Designing an antibody Fv against a MoaD/ThiS family protein

The target is a MoaD/ThiS family protein from Chloroflexota. The site combines a strand and its adjoining loop with one face of a helix, offering both charged and nonpolar side chains.

Target sequence: MKIEVNLVAAYKLIAQKGRLTLELPEKSSVHDVIKAVVKTAPALKSHWLEKDGSPSQQLHPFLNGDDVSTLSEGLNTCLETGDSLEFIPPLSGG

Starting Fv: VH: QVQLQESGPGLVKPSETLSLTCTVSGSSLSSYNWHWVRQPPGKGLEGLGVIYSDGDTRYNSALMSRVTISKDNSKSQVSLKMSSLTAADTAVYYCARDWSMYRMDVWGQGTTVTVSS VL: DIQMTQSPSSLSASLGDRVTISCSASQGIEIYLNWYQQKPDGTVKLLIYYTDDLESGVPSRFSGSGSGTDYTLTISSLQPEDIATYYCQQALELPLTFGGGTKLEIK

Predicted starting complex, target first:
């Protein structure tokens, strides 16, 4: 299935690309997209993943405009062809 | 400590239906996907299908009219049924756990099925 | 279906040798290439997933590389317990398809 991924602001600069179209296995989740993006753009790894490989709690993906943290399955939410994910870095609150 | 054990008849007749059960210990069924894979004698591995954590199924298109995969979460069992057996279905049959994206991280030991008169 | 071509079909090497096994896909499979070890008794074990990620408990002498259609499994220093048949598997789409296998023997 094909998923559109949008990388915003600092993530766009780190990856040197703001928009990706990913081919993923059927029934892939938001979590699986996070790992696939890191494989494609390794510079994002230290920003998106903890040392154990789990997604950073500061990572806030939006699925078709909805904050994934508000969805009942969270990062385990399964995707469908044509879905769009947007990754927005946290504001520097200093 | 996750263990998968296939069980079922070792010898079946042509045209009959194969029923295999994969018993899972040390893992829940509901958080993973489950595959059946077979290996004919002297040949490579062939994926038969998968049952996803949500109960949805997908089958190898070459076999899909003959294959059914199901699961029983309360018994920790994943089942394979294959109808209309022929000698070409003689193989070792494996079940495998799929953690995510077709990554089969735990396999059963396999069970040999011979299709013969 | 995505066809996986694996080479060589068999190979014989000495203990301590660097061993390389190749796998080629009939179309691009991105990162979705896994490697499995099948021991002579039929036991199957995941070694490498998503091209180059090492499964937990697998010795660091195993590594993977590749992109697009061409992938490689490397054993940096062959050990006696590495006698097995090795399979690549594409993990992009169903049906899951495997290479034909590489039987590895010790001289």

Binder residues are marked HC (heavy chain) or LC (light chain), and unmarked residues belong to the target. Numbering is sequential along each chain, without an antibody scheme. The strand and loop run from Glu23 to Ser28, and the helix presents Asp32, Lys35, Ala36, Lys39 and Thr40.

Each round makes one or two swaps in the template, meaning the best design so far. The structures and binding effects, however plausible, are computed predictions rather than measurements.

1. My guess from the modelling is that swapping LC Tyr32 to Thr and LC Tyr50 to Arg weakens binding. In the template, LC Tyr32 lies against Leu24 and Pro25 and hydrogen-bonds to the Glu23 backbone, while the backbone of LC Tyr50 bonds to Lys39. The variant cannot be placed reliably, so its contacts are unknown. Losing a ring or bringing positive charge near the helix lysines could each hurt.

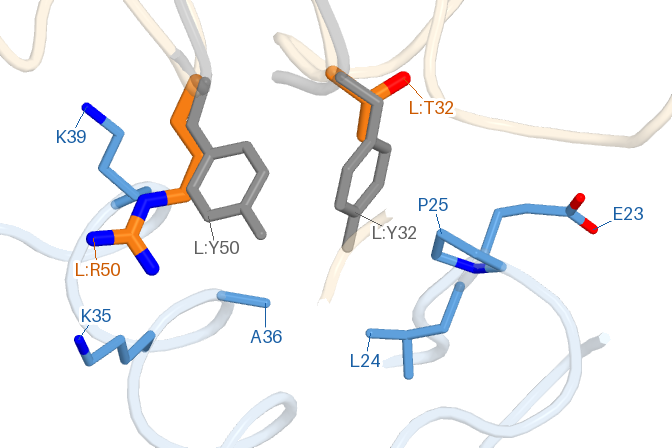
LC Tyr32 to Thr and LC Tyr50 to Arg, overlaid on the template pose, with old side chains gray, new ones orange and target residues, including Leu24, Pro25 and Lys39, blue. In every panel, a dashed line is a polar contact in that particular model; the text counts only contacts that most of the models share.

2. Predicted consequence of HC Tyr52 to Asp with LC Asp52 to Glu: weakened binding. Beforehand, the tyrosine rests against Lys27 and the LC aspartate forms a salt bridge with Lys39. No dependable structure emerges for the variant, so we cannot tell which interaction suffers. We keep the starting template.

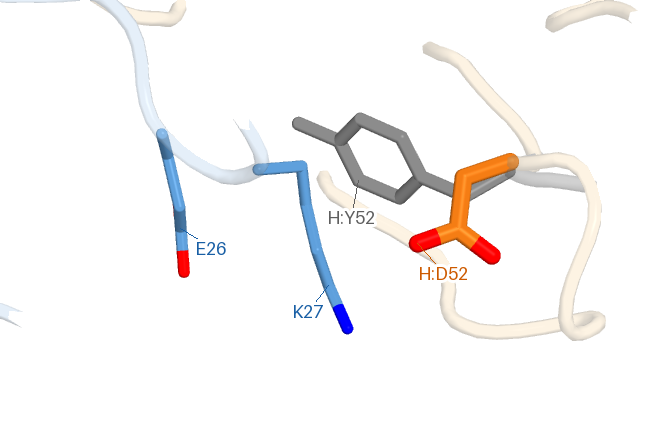
HC Tyr52 to Asp, overlaid on the template pose beside Glu26 and Lys27.

3. In this binder, LC Ile31 to Trp is predicted to boost binding greatly. The isoleucine contacts Ala36 and Lys39, whereas the tryptophan settles on Lys39. Nearby, LC Tyr50 gains packing against Lys35, and LC Asp53 gains a salt bridge to it. HC Met101 loses its packing on Pro25 and Asp32, and LC Tyr32 loses its hydrogen bond. The broad indole plausibly suits the lysine's long hydrocarbon stem and helps seat the LC on the helix. This becomes the template.

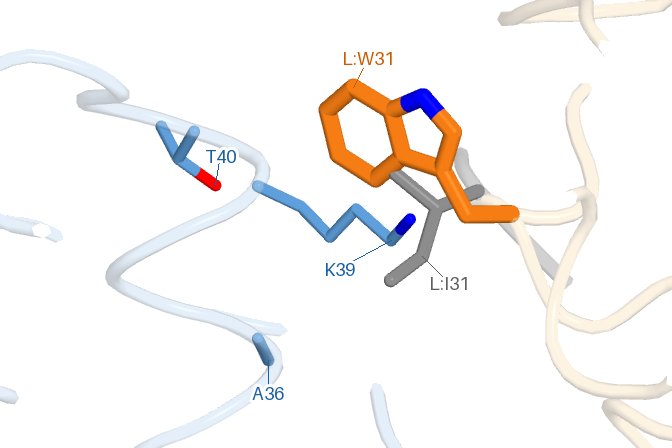
LC Ile31 to Trp, with Ala36, Lys39 and Thr40.

4. Swapping HC Tyr102 to Lys and LC Tyr50 to Glu is expected to weaken binding. HC position 102 trades packing on Pro25 for a hydrogen bond to the Glu26 backbone. LC position 50 keeps its backbone bond to Lys39 but stops packing against both helix lysines, and LC Asp53 switches from Lys35 to Lys39. Polar contacts seem a poor exchange for the two rings, and the pair is dropped.

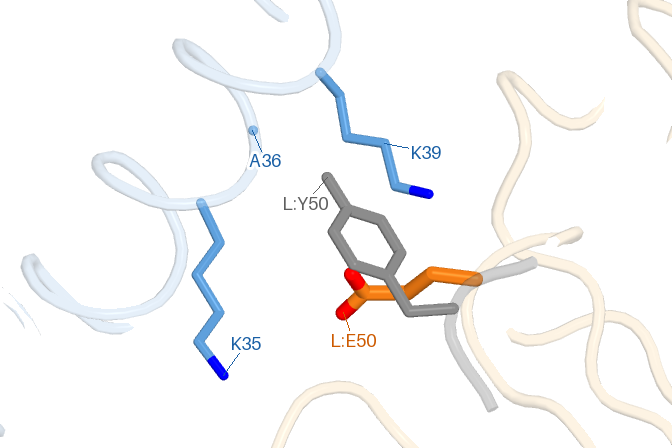
LC Tyr50 to Glu, with Lys35, Ala36 and Lys39.

5. Computed consequence of HC Met101 to Pro with LC Glu30 to Asn: strengthened binding. The methionine only grazes Asp32 and Lys35, while the proline sits against Pro25 and may stiffen its own loop. LC Glu30 brushes Glu23, another acid, whereas the neutral asparagine hydrogen-bonds to that residue's backbone. Either swap could explain the gain, and both enter the template.

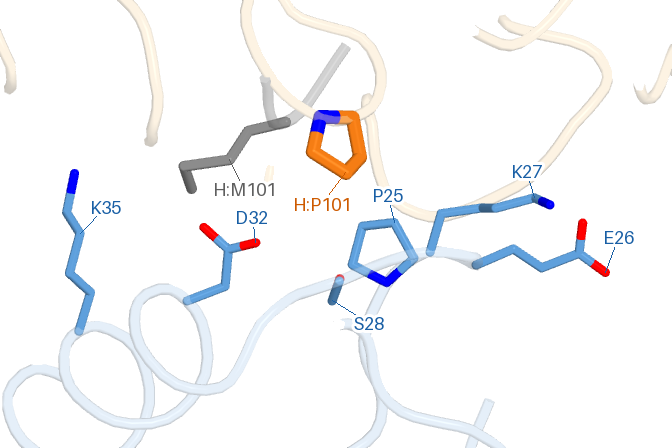
HC Met101 to Pro, with Pro25, Ser28, Asp32 and Lys35.

6. Here, LC Tyr32 to Leu with LC Glu93 to Asp sharply reduces predicted binding. The leucine keeps Pro25 but loses Leu24, and LC Tyr50 comes off Lys39. Shortening the acid at LC position 93 removes a close approach to the like-charged Glu23, which should be harmless. Lost packing is therefore the likelier cause, though the pair does not prove it. Neither swap is kept.

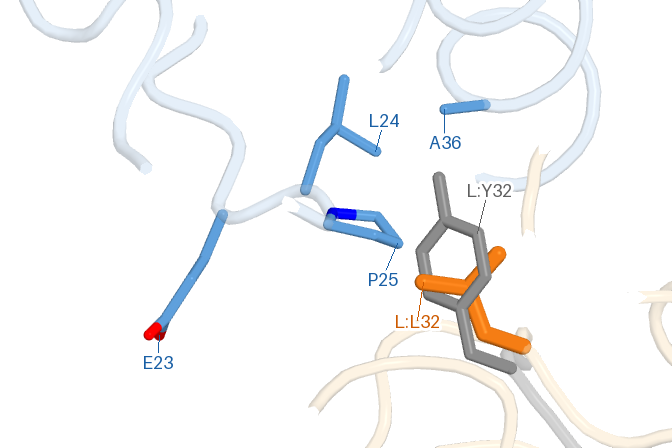
LC Tyr32 to Leu, with Glu23, Leu24, Pro25 and Ala36.

7. My guess from the computed result is that HC Asp56 to Trp with LC Tyr50 to Val greatly weakens binding. The aspartate packs and pairs with Lys27, while the tryptophan finds no lasting partner. The valine touches Lys39 and bonds to it through its backbone, but lacks the tyrosine's reach to Lys35. Loop and helix each lose a contact, and the template stands.

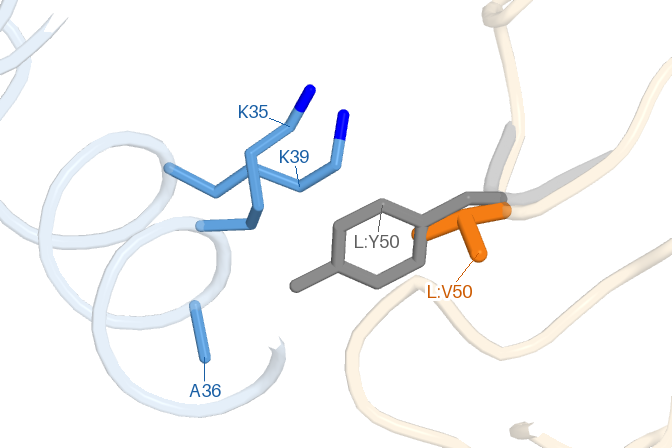
LC Tyr50 to Val, with Lys35, Ala36 and Lys39.

8. Modelled consequence of HC Tyr52 to Asp alone: greatly weakened binding. The new aspartate forms a salt bridge with Lys27, but the ring's packing disappears and HC Asp56 loses its own bridge to that lysine. With HC Asp54 and HC Asp56 already present, another acid probably just competes for the same charge. The tyrosine stays.

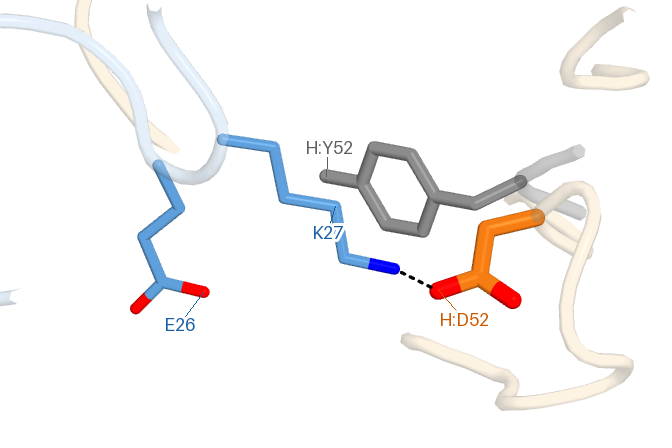
HC Tyr52 to Asp, with Glu26 and Lys27.

9. In this binder, LC Glu55 to His does not appreciably alter predicted binding. Neither side chain holds a persistent contact with the target, which probably explains why removing the charge matters so little. The swap is not carried forward.

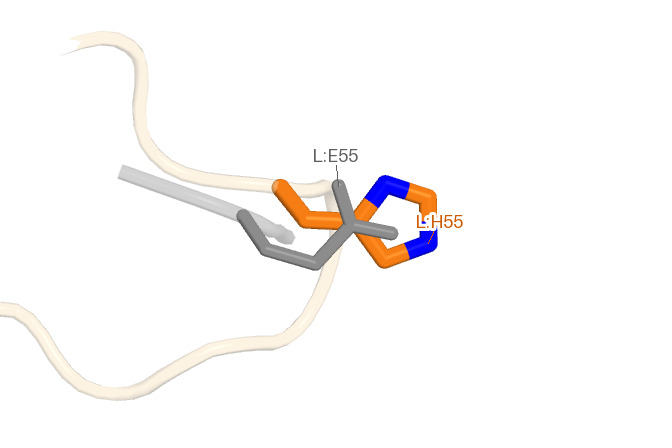
LC Glu55 to His, with no target residue near enough to draw.

10. Swapping LC Trp31 to Gly is expected to weaken binding. In the current template the indole covers Lys39 and Thr40, and glycine, lacking a side chain, reaches neither. LC Tyr50 picks up Ala36, LC Asp53 pairs with Lys39 and HC Pro101 meets Asp32, but these gains apparently cannot replace the ring. We keep the tryptophan.

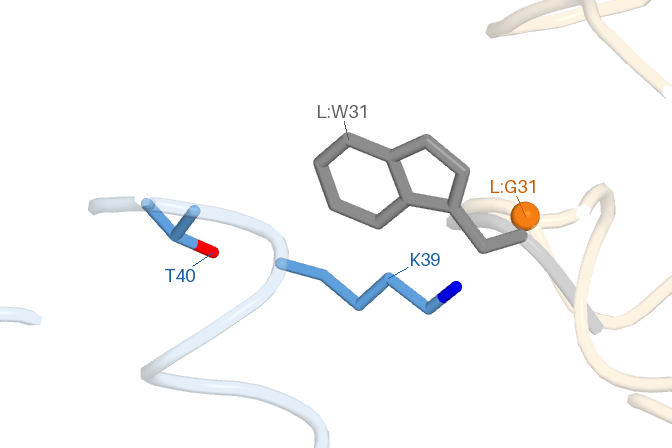
LC Trp31 to Gly, with Lys39 and Thr40.

11. Predicted consequence of LC Tyr49 to Lys with LC Tyr50 to Phe: weakened binding. The phenylalanine preserves packing on Lys35 and Lys39. LC Tyr49, a framework residue, skims Lys35, while its replacement makes no stable contact, and HC Arg103 now lies close to Lys35. Positive charge near the helix may be the problem, although the missing hydroxyl at LC position 50 could also matter. Both swaps are discarded.

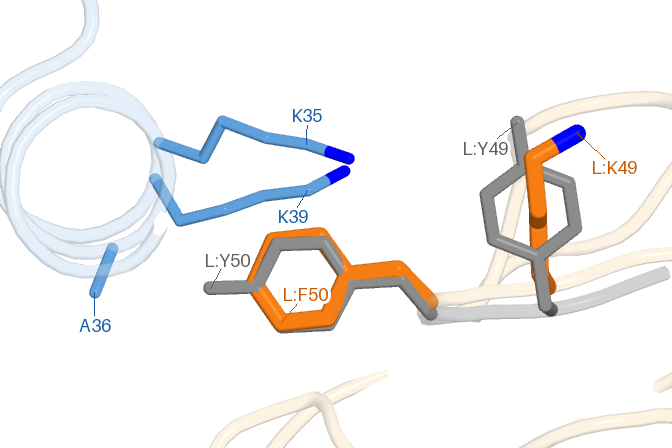
LC Tyr50 to Phe and LC Tyr49 to Lys, with Lys35, Ala36 and Lys39.

12. In this binder, LC Trp31 to Leu reduces modelled binding. Leucine hardly reaches Lys39 and misses Thr40, and LC Asn30 loses its bond to the Glu23 backbone. New contacts elsewhere, including a hydrogen bond from HC Ser100 to Asp32, do not compensate. Taken with isoleucine and glycine, this suggests that the position needs a broad, flat surface as well as hydrophobicity. The template is unchanged.

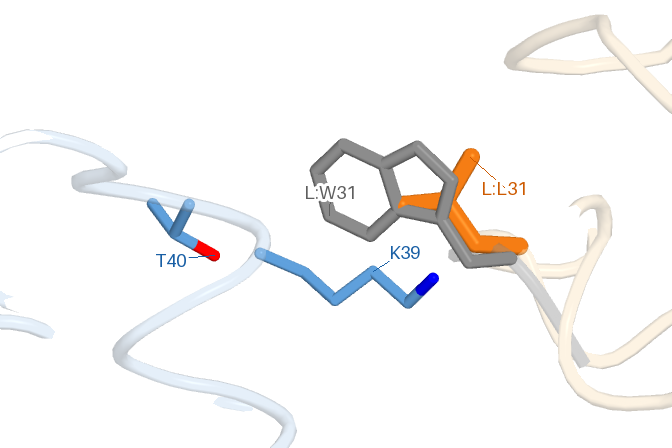
LC Trp31 to Leu, with Lys39 and Thr40.

13. My guess from the prediction is that LC Tyr50 to Lys with LC Leu92 to Phe severely weakens binding. The phenylalanine retains the leucine's contacts with Glu23 and Leu24 and adds Pro25. The lysine gives up the ring's packing on Lys35 and Lys39, making only glancing contact with Asp32 and Lys39. That loss is the more obvious suspect, but the bulkier phenylalanine cannot be cleared. Neither is adopted.

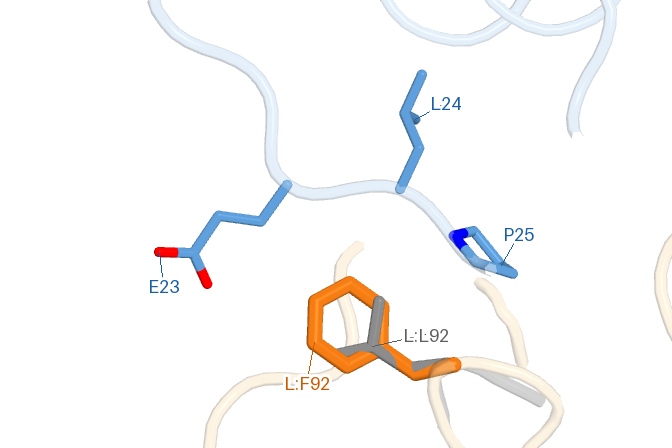
LC Leu92 to Phe, with Glu23, Leu24 and Pro25.

14. Computed consequence of HC Tyr52 to Asn: weakened binding. Both side chains lie against Lys27, so the contacts alone do not explain the difference. As aspartate also fares poorly here, a reasonable inference is that a ring supports the lysine's stem better than a small polar group does. The template keeps its tyrosine.

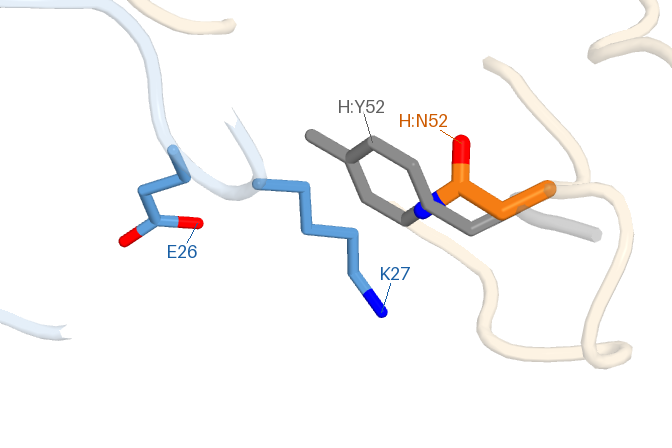
HC Tyr52 to Asn, with Glu26 and Lys27.

15. Here, LC Asn30 to Gln with LC Asp52 to Tyr is predicted to reduce binding steeply. The first swap lengthens the residue that bonds to the Glu23 backbone, and the second removes an acid paired with Lys39. The variant's placement is too uncertain to read new contacts or assign blame, and the template holds.

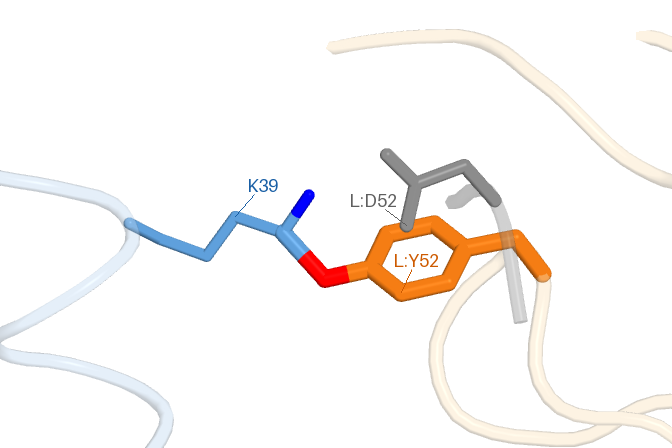
LC Asp52 to Tyr, with Lys39.

16. Swapping HC Trp99 to Asp and LC Glu93 to Lys is expected to strengthen binding. LC Glu93 sits close to the like-charged Glu23, and lysine turns that repulsion into a salt bridge. HC position 99 has no consistent target contact before or after. The charge reversal is the natural explanation, though an indirect effect of the HC swap remains possible. Both join the template.

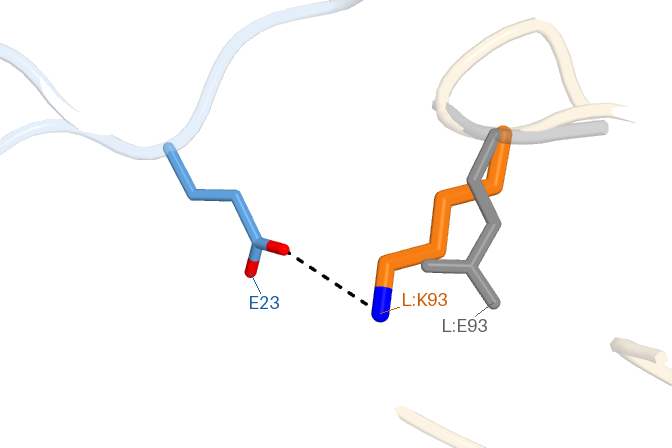
LC Glu93 to Lys, with Glu23.

17. Modelled consequence of LC Tyr32 to Leu with LC Tyr50 to Val: greatly weakened binding. As in rounds 6 and 7, the leucine holds Pro25 without Leu24, and the valine holds Lys39 without Lys35. The bridge from LC Asp53 to Lys35 also goes. Each tyrosine seems to span neighbouring target residues in a way these smaller side chains cannot, and both tyrosines stay.

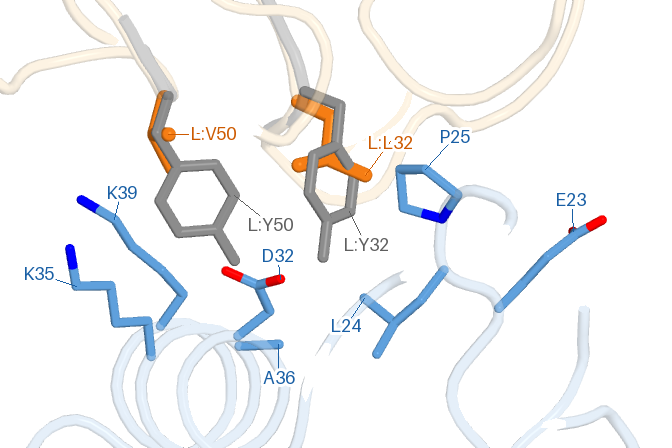
LC Tyr32 to Leu and LC Tyr50 to Val, with Leu24, Pro25, Lys35 and Lys39.

18. In this binder, HC Thr57 to Val with HC Pro101 to Asn leaves predicted binding about the same. HC position 57 has no steady partner in either form. The proline contacts Pro25 and Asp32, whereas the asparagine keeps Pro25 and hydrogen-bonds to Ser28. LC Asp53 loses its bridge to Lys35. Gains and losses may roughly cancel, and the template is retained.

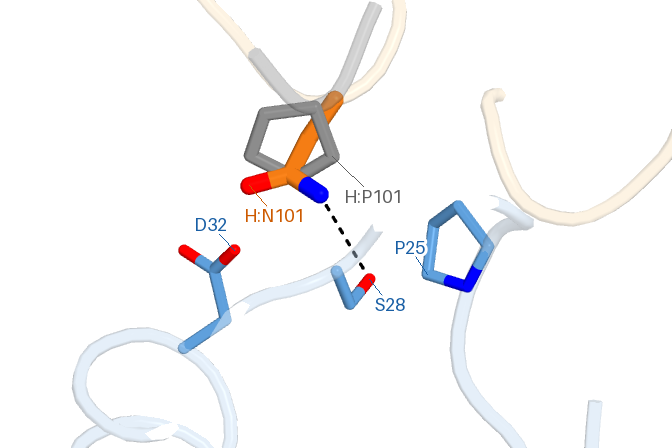
HC Pro101 to Asn, with Pro25, Ser28 and Asp32.

The best design is the template from round 16, which is predicted to bind far better than the starting Fv. It carries LC Ile31 to Trp, HC Met101 to Pro, LC Glu30 to Asn, HC Trp99 to Asp and LC Glu93 to Lys.

Final Fv: VH: QVQLQESGPGLVKPSETLSLTCTVSGSSLSSYNWHWVRQPPGKGLEGLGVIYSDGDTRYNSALMSRVTISKDNSKSQVSLKMSSLTAADTAVYYCARDDSPYRMDVWGQGTTVTVSS VL: DIQMTQSPSSLSASLGDRVTISCSASQGINWYLNWYQQKPDGTVKLLIYYTDDLESGVPSRFSGSGSGTDYTLTISSLQPEDIATYYCQQALKLPLTFGGGTKLEIK

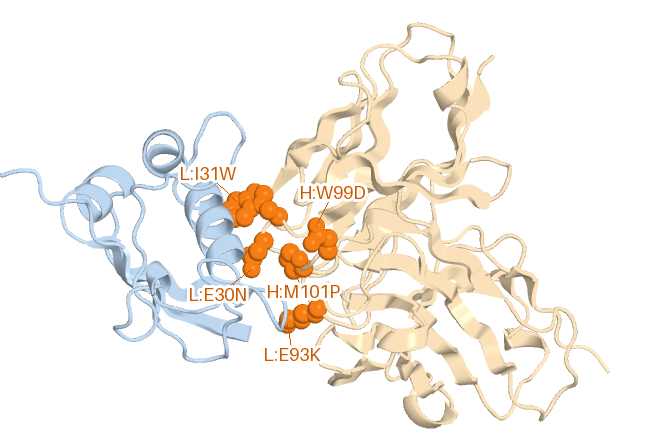
The final complex, with the target pale blue, the binder pale orange and side chains that differ from the start as orange spheres.

The predictions favor meeting the target's lysines with a ring along the stem and an acid at the tip. On the helix, LC Trp31 covers Lys39 and Thr40, LC Tyr50 spans Lys35 and Lys39, and LC Asp52 and LC Asp53 supply the charges. On the loop, HC Tyr52, HC Asp54 and HC Asp56 do the same for Lys27, while HC Arg58 pairs with Glu26. The evidence is clearest for LC Trp31 and HC Tyr52, which are tested by single swaps.

Around Leu24 and Pro25, the favored designs provide nonpolar packing from LC Tyr32, LC Leu92, HC Tyr102 and HC Pro101, although asparagine appears tolerable at that last position. Beside Glu23, they place a neutral hydrogen-bonding residue at LC position 30 and a positive one at LC position 93, each supported only by a paired swap.

The predictions argue against trading interface rings for smaller or charged side chains, placing acids beside Glu23, or adding positive charge near the helix lysines. They also disfavor a new salt bridge that costs a ring and displaces an existing bridge.